The surface we are looking at belongs to a secreted bacterial protein. It is a face of β-strands bordered by loops, where valine, leucine and phenylalanine side chains lie among polar glutamines and threonines. The binder that covers it is a nanobody.

Here is the target: MSTRWRRIGASLAAVGAGLLTAAPGVAAAAPVQPFQIQPAPFGNPNGSFDVPPIRCGFDTGGKTGQVTVTGSRRDRWGCPPFATVQWVNLQTGATGAARLGPGLNGVPPAATLRTGRGQVALVLTTSGIVTPGFATVVVR

And here is the starting nanobody: QLQLVESGGGLVQAGGSLRLSCTASGSSKLMGWFRQGPGKEREFVADILVNTGGTYYADSVKGRFTISRDNAKNTLYLQMNSLKSEDTAVYYCAAVYLDGSISQVWGKGTRVTVSS

Predicted structure:
């Protein structure tokens, strides 16, 4: 079963371990957009000499009605593991919460929120003396 | 409890301008405007982050509407220019605040009618 694999070009999906290209009508993964207000350790959004800044963001390029919260630095790092994100969909009134992952085994902390479509507000809190982060985004 | 009171709605001719106001009784993190036209779902118009002043607009109003806030008066504004008949709606002020949990509040709305 794991014998040979072939790479397929831009127009067709690869068989097995081949490189997949975006199909027509499928949006490419969007960059993570930074939170408009980053969580701020000890109230310092840019960090200090011995306290690095927190850099969280959101990605709306996935499935309809979803937003993923993760780090906004290289390879989706910079957001604290086990942070709590709370959200409200202002279109529908729905609310919810989720916890970001542990950030282990090369997998950055992340949470995917099933907010539904609409204007969503996000609040991110974490342990320690950290001012909450905040963002607003239209979820398609 | 946070309360929101809208004002400034009325009848205006197409191409005209109107400014809506929303006075808040307390502090919030995000304030914004939504609207509901006849036979339509409520839709997002614009919002503003209270502490940074950052703004975001729906595509349908970008370039024509300007959201702003007067911190001293705790009042949110929506300047609506180049009004079109499709802008006819009840306009609602909304706010998001933190009270242990993320919370929202809405005003009663103010009606805007754009005649041709």
């Amino acid at each position: 079963m794991s014998t040979r694999w072939r790479r397929i070009g831009a127009s067709l999906a690869a068989v097995g371990a081949g490189l997949l290209t975006a199909a027509p009508g499928v949006a490419a993964a969007a960059p993570v957009q930074p939170f408009q207000i980053q969580p701020a350790p000890f109230g310092n959004p840019n960090g200090s000499f011995d306290v690095p800044p927190i850099r969280c963001g959101f990605d709306t390029g996935g499935k309809t009605g979803q937003v993923t919260v993760t780090g906004s630095r290289r390879d989706r790092w910079g957001c604290p593991p086990f942070a709590t994100v709370q959200w409200v969909n202002l279109q529908t009134g729905a609310t919810g919460a989720a916890r970001l992952g542990p950030g282990l085994n090369g997998v950055p902390p992340a949470a995917t929120l099933r907010t539904g479509r609409g204007q969503v507000a996000l609040v991110l809190t974490t342990s320690g003396i950290v001012t909450p982060g905040f963002a607003t985004v239209v979820v398609r | 409890q946070l309360q929101l009171v809208e004002s400034g709605g009325g009848l205006v001719q197409a191409g005209g301008s109107l400014r809506l106001s929303c006075t808040a009784s307390g502090s919030s993190k995000l304030m914004g405007w939504f609207r509901q036209g006849p036979g339509k779902e409520r839709e997002f118009v614009a919002d503003i982050l209270v502490n940074t002043g950052g703004t975001y607009y729906a595509d349908s109003v970008k370039g024509r509407f300007t959201i702003s806030r007067d911190n001293a008066k705790n009042t949110l504004y929506l300047q609506m220019n180049s009004l079109k008949s499709e802008d006819t709606a009840v306009y609602y002020c909304a706010a998001v605040y933190l009270d242990g949990s993320i919370s929202q509040v809405w005003g009663k709305g103010t009606r805007v009618t754009v005649s041709s």

Every structure and every change in binding here is a computer prediction rather than an experimental observation. Residues are numbered sequentially along each chain, without an antibody numbering scheme. We compare each variant with the baseline, the best design so far.

## Variant 1: I102G

We begin at the nanobody's Ile102, in the CDR3 loop, which rests against the target's Gln86, Trp87, Val88 and Val123. I102G removes its side chain.

The result is a far poorer predicted binder, with no reliable placement on the target. Glycine probably leaves this patch uncovered and also loosens the loop.

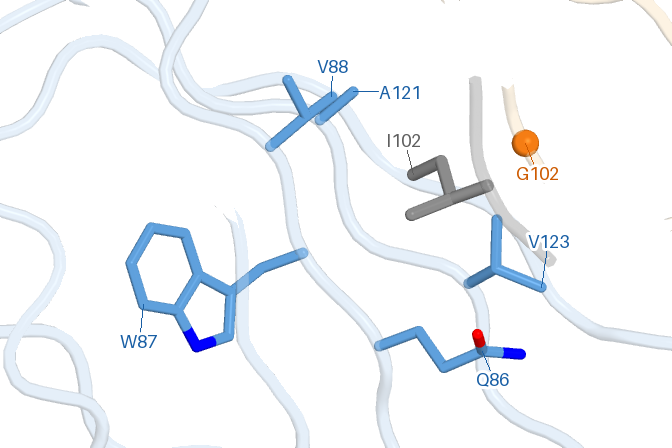
I102G, laid onto the baseline pose, with the old side chain in gray, the new residue in orange and target residues Gln86, Trp87, Val88, Ala121 and Val123 in blue. Here and below, any dashes link polar atoms that lie close in one sampled model; the discussion ignores those that don't recur across predictions.

## Variant 2: L49I and V96A

L49I moves the branch point of Leu49, which touches the target's Gln36. V96A trims Val96, which meets the target's Val88, Leu90 and Ala121.

Together they give a much poorer predicted binder, and its position is uncertain. Alanine may leave a hydrophobic gap, but we cannot separate the two substitutions.

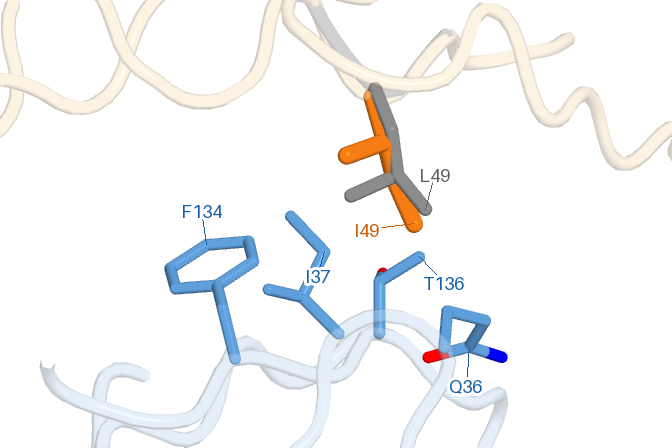
L49I, overlaid on the baseline pose, near target residues Gln36, Ile37, Phe134 and Thr136.

## Variant 3: N51V and Q104I

N51V and Q104I exchange amides for hydrocarbons. Asn51 lies against the target's Ile37, while Gln104 touches the target's Val88 and hydrogen-bonds to the backbone of its Gly93.

Predicted binding is about the same, so the baseline stays. The nanobody shifts, with Val51 grazing Ile37 and Ile104 contacting the target's Val88 and Leu90. Its Gly100 gains a backbone hydrogen bond to the target's Gln86, and its Asp47 loses one to Gln119. The gains and losses may simply cancel.

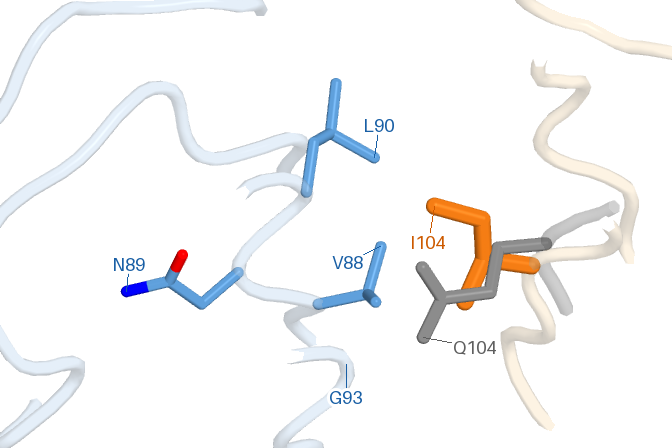
Q104I beside target residues Val88, Asn89, Leu90 and Gly93.

## Variant 4: I102V

I102V takes a single carbon from the isoleucine covering the target's Gln86, Trp87, Val88 and Val123.

This is a far poorer predicted binder, without a dependable bound structure. Since valine is also branched and hydrophobic, reach seems to matter here.

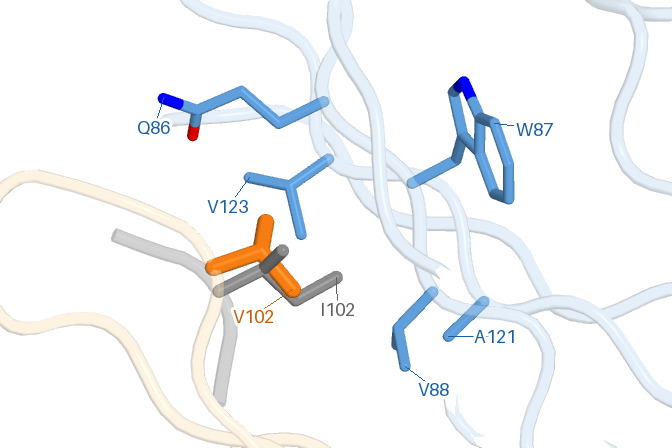
I102V with target residues Gln86, Trp87, Val88, Ala121 and Val123.

## Variant 5: V96F

V96F puts an aromatic ring where the nanobody's valine meets the target's Val88, Leu90 and Ala121.

We get a poorer predicted binder that the model cannot place with confidence. The ring may be too bulky for the space.

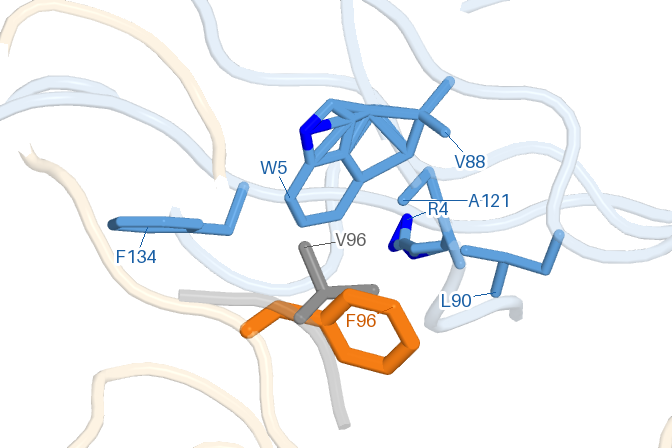
V96F among target residues including Val88, Leu90, Ala121 and Phe134.

## Variant 6: N51D

N51D gives the nanobody a negative charge with little change in shape, where Asn51 touches the target's Ile37.

The variant is a better predicted binder and becomes the baseline. Asp51 only brushes Ile37, so the contacts do not explain the gain. Longer-range attraction to this arginine-rich target is one possibility.

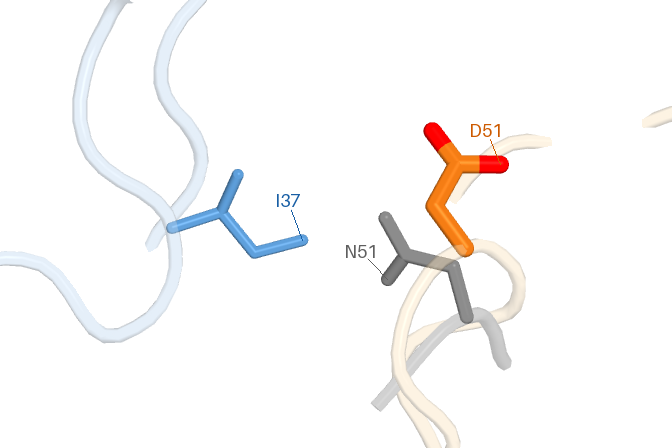
N51D next to the target's Ile37.

## Variant 7: D47G and Y56F

In this baseline, the nanobody's Asp47 hydrogen-bonds to the target's Thr136, and its Tyr56 leans on the same residue. D47G removes the acidic side chain, and Y56F removes the ring's hydroxyl.

The pair makes a much poorer predicted binder, with no trustworthy pose. Losing the hydrogen bond is a plausible cause, though either substitution could be responsible.

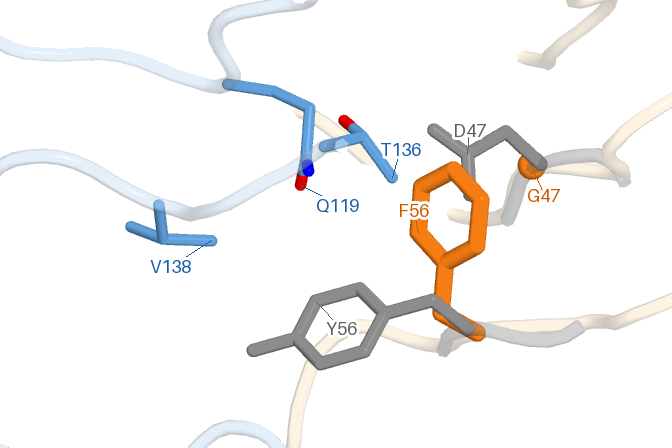
D47G and Y56F with target residues Gln119, Thr136 and Val138.

## Variant 8: I102M

The nanobody's Ile102 still covers the target's Gln86, Trp87, Val88 and Val123, now with a backbone hydrogen bond to Gln86. I102M offers a longer, unbranched side chain.

It is a far poorer predicted binder, and no convincing complex emerges. Taken with glycine and valine, methionine suggests that the patch needs isoleucine's particular shape.

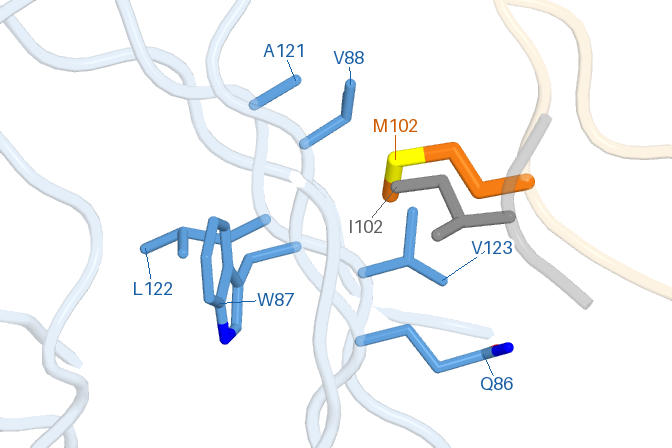
I102M facing target residues including Gln86, Trp87, Val88 and Val123.

## Variant 9: L98R

Also in CDR3, Leu98 sits against the target's Val123. L98R brings in a long, positively charged side chain.

The outcome is a much poorer predicted binder whose placement is unresolved. A likely reason is the cost of stripping water from a charge against a nonpolar surface.

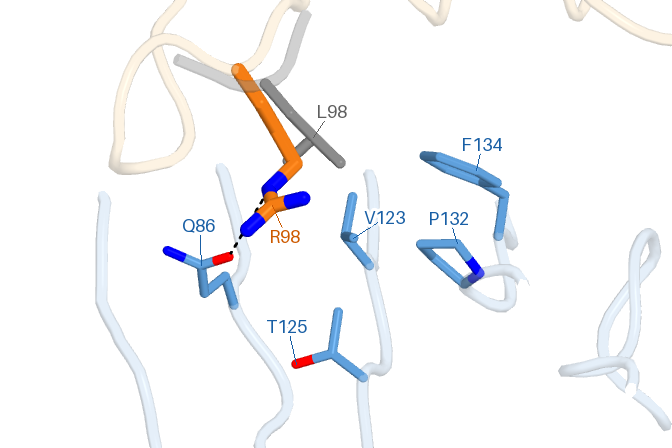
L98R near target residues Gln86, Val123, Thr125, Pro132 and Phe134.

## Variant 10: L98Y

L98Y replaces that same leucine, beside the target's Val123, with an aromatic ring carrying a hydroxyl.

This one is a better predicted binder, and we carry it forward with N51D. Tyr98 keeps Val123 and reaches the target's Thr125 and Pro132, while the nanobody's Gly100 gains a backbone hydrogen bond to Gln86. The ring probably helps by covering more surface without burying a charge.

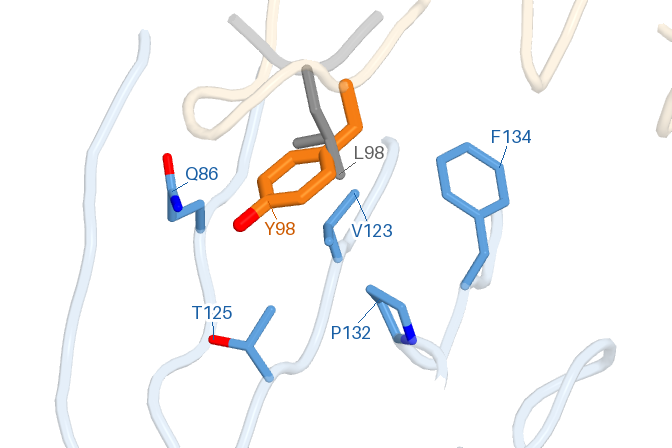
L98Y near target residues Gln86, Val123, Thr125, Pro132 and Phe134.

## Variant 11: L49P

The nanobody's Leu49 now contacts the target's Gln36 and Phe134. L49P introduces a side chain that closes back onto the backbone.

That yields a far poorer predicted binder. Pro49 only skims the target's Phe134 and Thr136, and the nanobody's Val96 loses touch with Phe134. Proline lacks leucine's reach and may also distort the backbone.

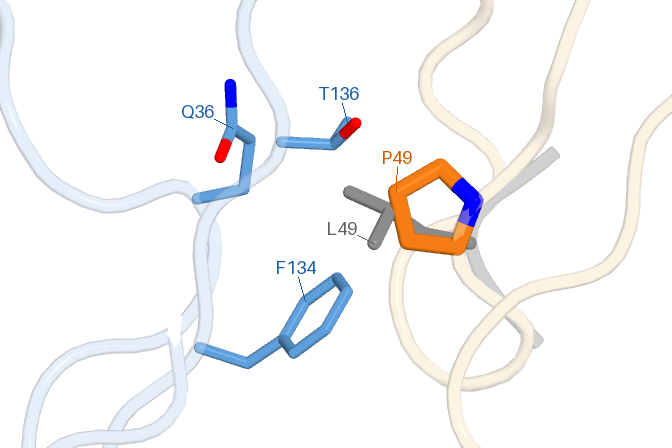
L49P with target residues Gln36, Phe134 and Thr136.

## Variant 12: L30W

Leu30 of the nanobody lies against the target's Phe134 and Thr136. L30W installs the largest side chain available.

The variant is a much poorer predicted binder. Trp30 keeps those partners and adds the target's Leu90, but the nanobody's Tyr56 comes away from Gln36 and Thr136. The extra bulk seems to gain local contact at the expense of the neighboring fit.

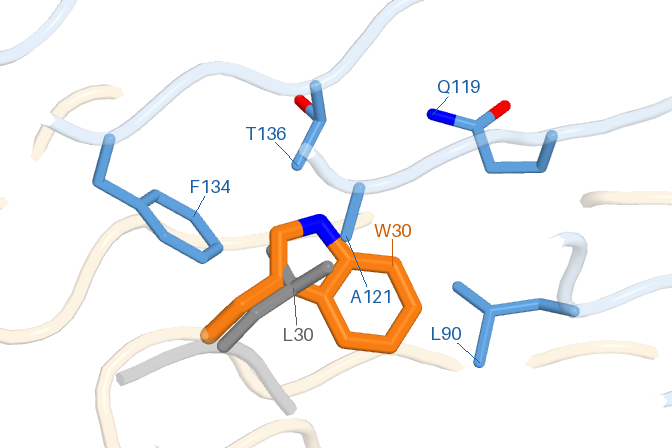
L30W among target residues Leu90, Gln119, Ala121, Phe134 and Thr136.

## Variant 13: K29F and L49Y

K29F and L49Y each add an aromatic ring. Lys29 touches the target's Phe134, and Leu49 touches both Phe134 and Gln36.

Here we have a far poorer predicted binder, with no reliable arrangement to inspect. The rings may crowd the area around Phe134, but this variant alone cannot assign the blame.

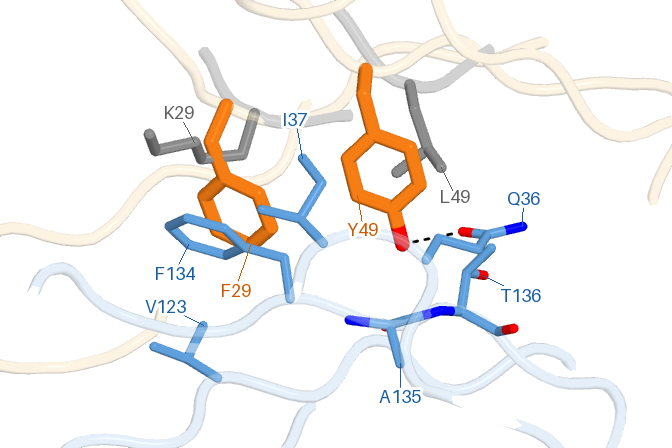
K29F and L49Y with target residues including Gln36, Ile37, Val123 and Phe134.

## Variant 14: D51V

D51V puts a small hydrophobic side chain in place of Asp51, which in this baseline contacts the target's Ile37.

It is a poorer predicted binder. Val51 still meets Ile37, while the nanobody's Gln104 loses its hydrogen bond to the backbone of the target's Gly93. Aspartate apparently offers something that nonpolar contact does not replace.

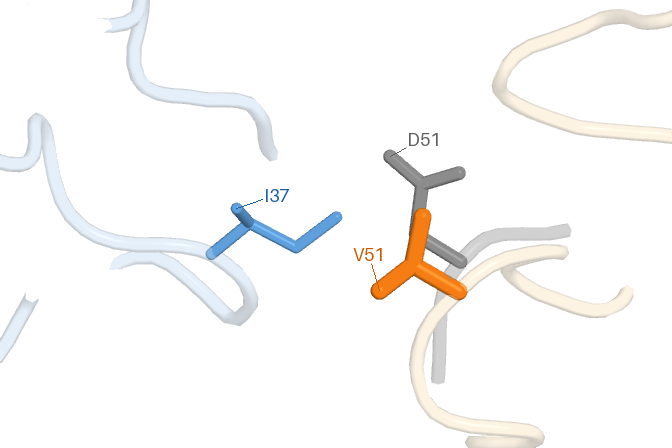
D51V next to the target's Ile37.

## Variant 15: Y98K

The nanobody's Tyr98 spans the target's Val123, Thr125 and Pro132. Y98K trades its ring for a flexible, positively charged chain.

We get a much poorer predicted binder and no settled pose. As with arginine, a positive charge seems ill suited to this largely nonpolar patch.

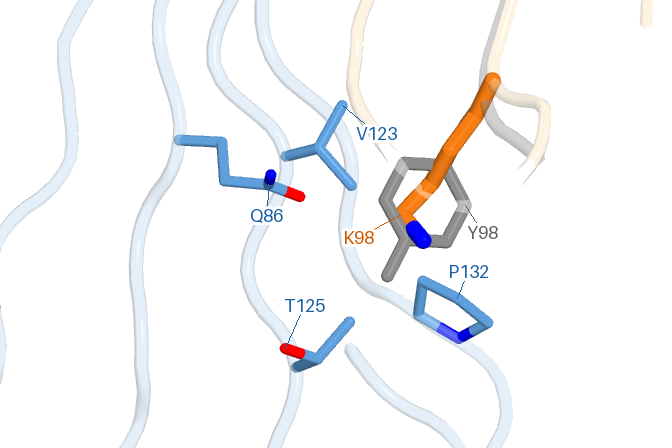
Y98K with target residues Gln86, Val123, Thr125 and Pro132.

## Variant 16: D51N

D51N restores the starting asparagine where Asp51 touches the target's Ile37.

The reversal gives a poorer predicted binder, although Asn51 keeps that contact. Aspartate has now outperformed both neutral alternatives, which is consistent with a role for its charge.

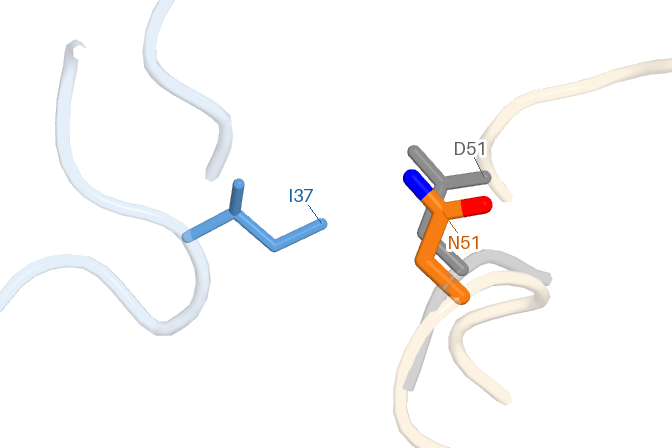
D51N next to the target's Ile37.

## Variant 17: K29F and S101T

K29F replaces the lysine lying against the target's Phe134. S101T adds a methyl group to Ser101, which has only glancing contact with the target's Gln86.

The combination is a better predicted binder and becomes the baseline. Phe29 contacts the target's Ala121, Val123 and Phe134, while Thr101 stays at the fringe of Gln86. The nanobody's Asp47 settles against Thr136 but loses a hydrogen bond to Gln119, and its Leu30 and Leu49 part from Phe134.

Hydrophobic burial of Phe29 is a plausible explanation, though neither substitution is tested alone. The result also suggests that the trouble in variant 13 lies with Tyr49, or with having both rings together.

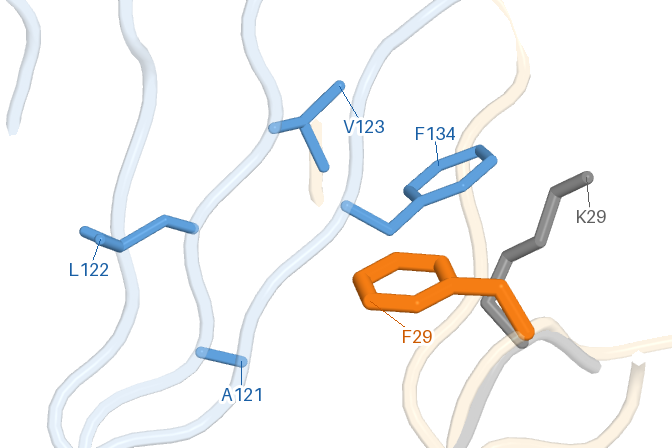
K29F with target residues Ala121, Leu122, Val123 and Phe134.

## What this target wants

The best design is variant 17, which carries K29F, N51D, L98Y and S101T and is a far better predicted binder than the start.

Here is its sequence: QLQLVESGGGLVQAGGSLRLSCTASGSSFLMGWFRQGPGKEREFVADILVDTGGTYYADSVKGRFTISRDNAKNTLYLQMNSLKSEDTAVYYCAAVYYDGTISQVWGKGTRVTVSS

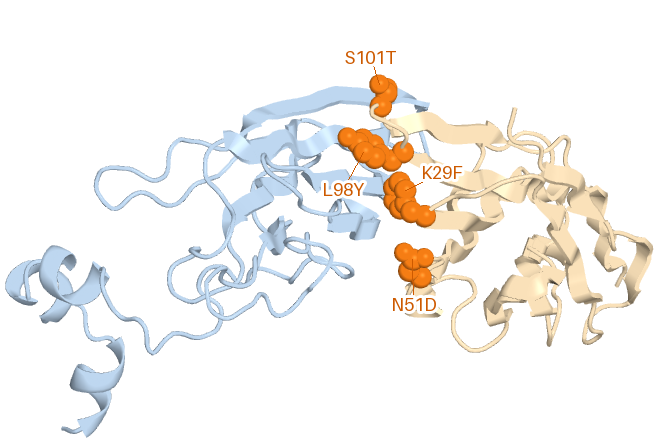
The whole final complex, with the target in pale blue, the nanobody in pale orange and the side chains that differ from the start as orange spheres.

The predictions favor closely fitted, uncharged side chains over the target's strands. That means isoleucine at nanobody position 102, over the target's Val88 and Val123, and tyrosine at 98, extending to Thr125 and Pro132. They also favor a compact valine at 96, and phenylalanine at 29 when paired with threonine at 101.

Around that center, the preferred design keeps leucines at 30 and 49, and Asp47 and Tyr56 against the target's Thr136. It has aspartate at 51, for reasons the contacts leave open. The nanobody's Phe34 and Trp106 also meet the target's Leu90, though no variant tests them.

The predictions argue against a positive charge at 98, large rings at 30 or 96, proline at 49, and even close relatives of isoleucine, such as valine or methionine, at 102. On this surface, a hydrophobic side chain appears to help only when its shape fits.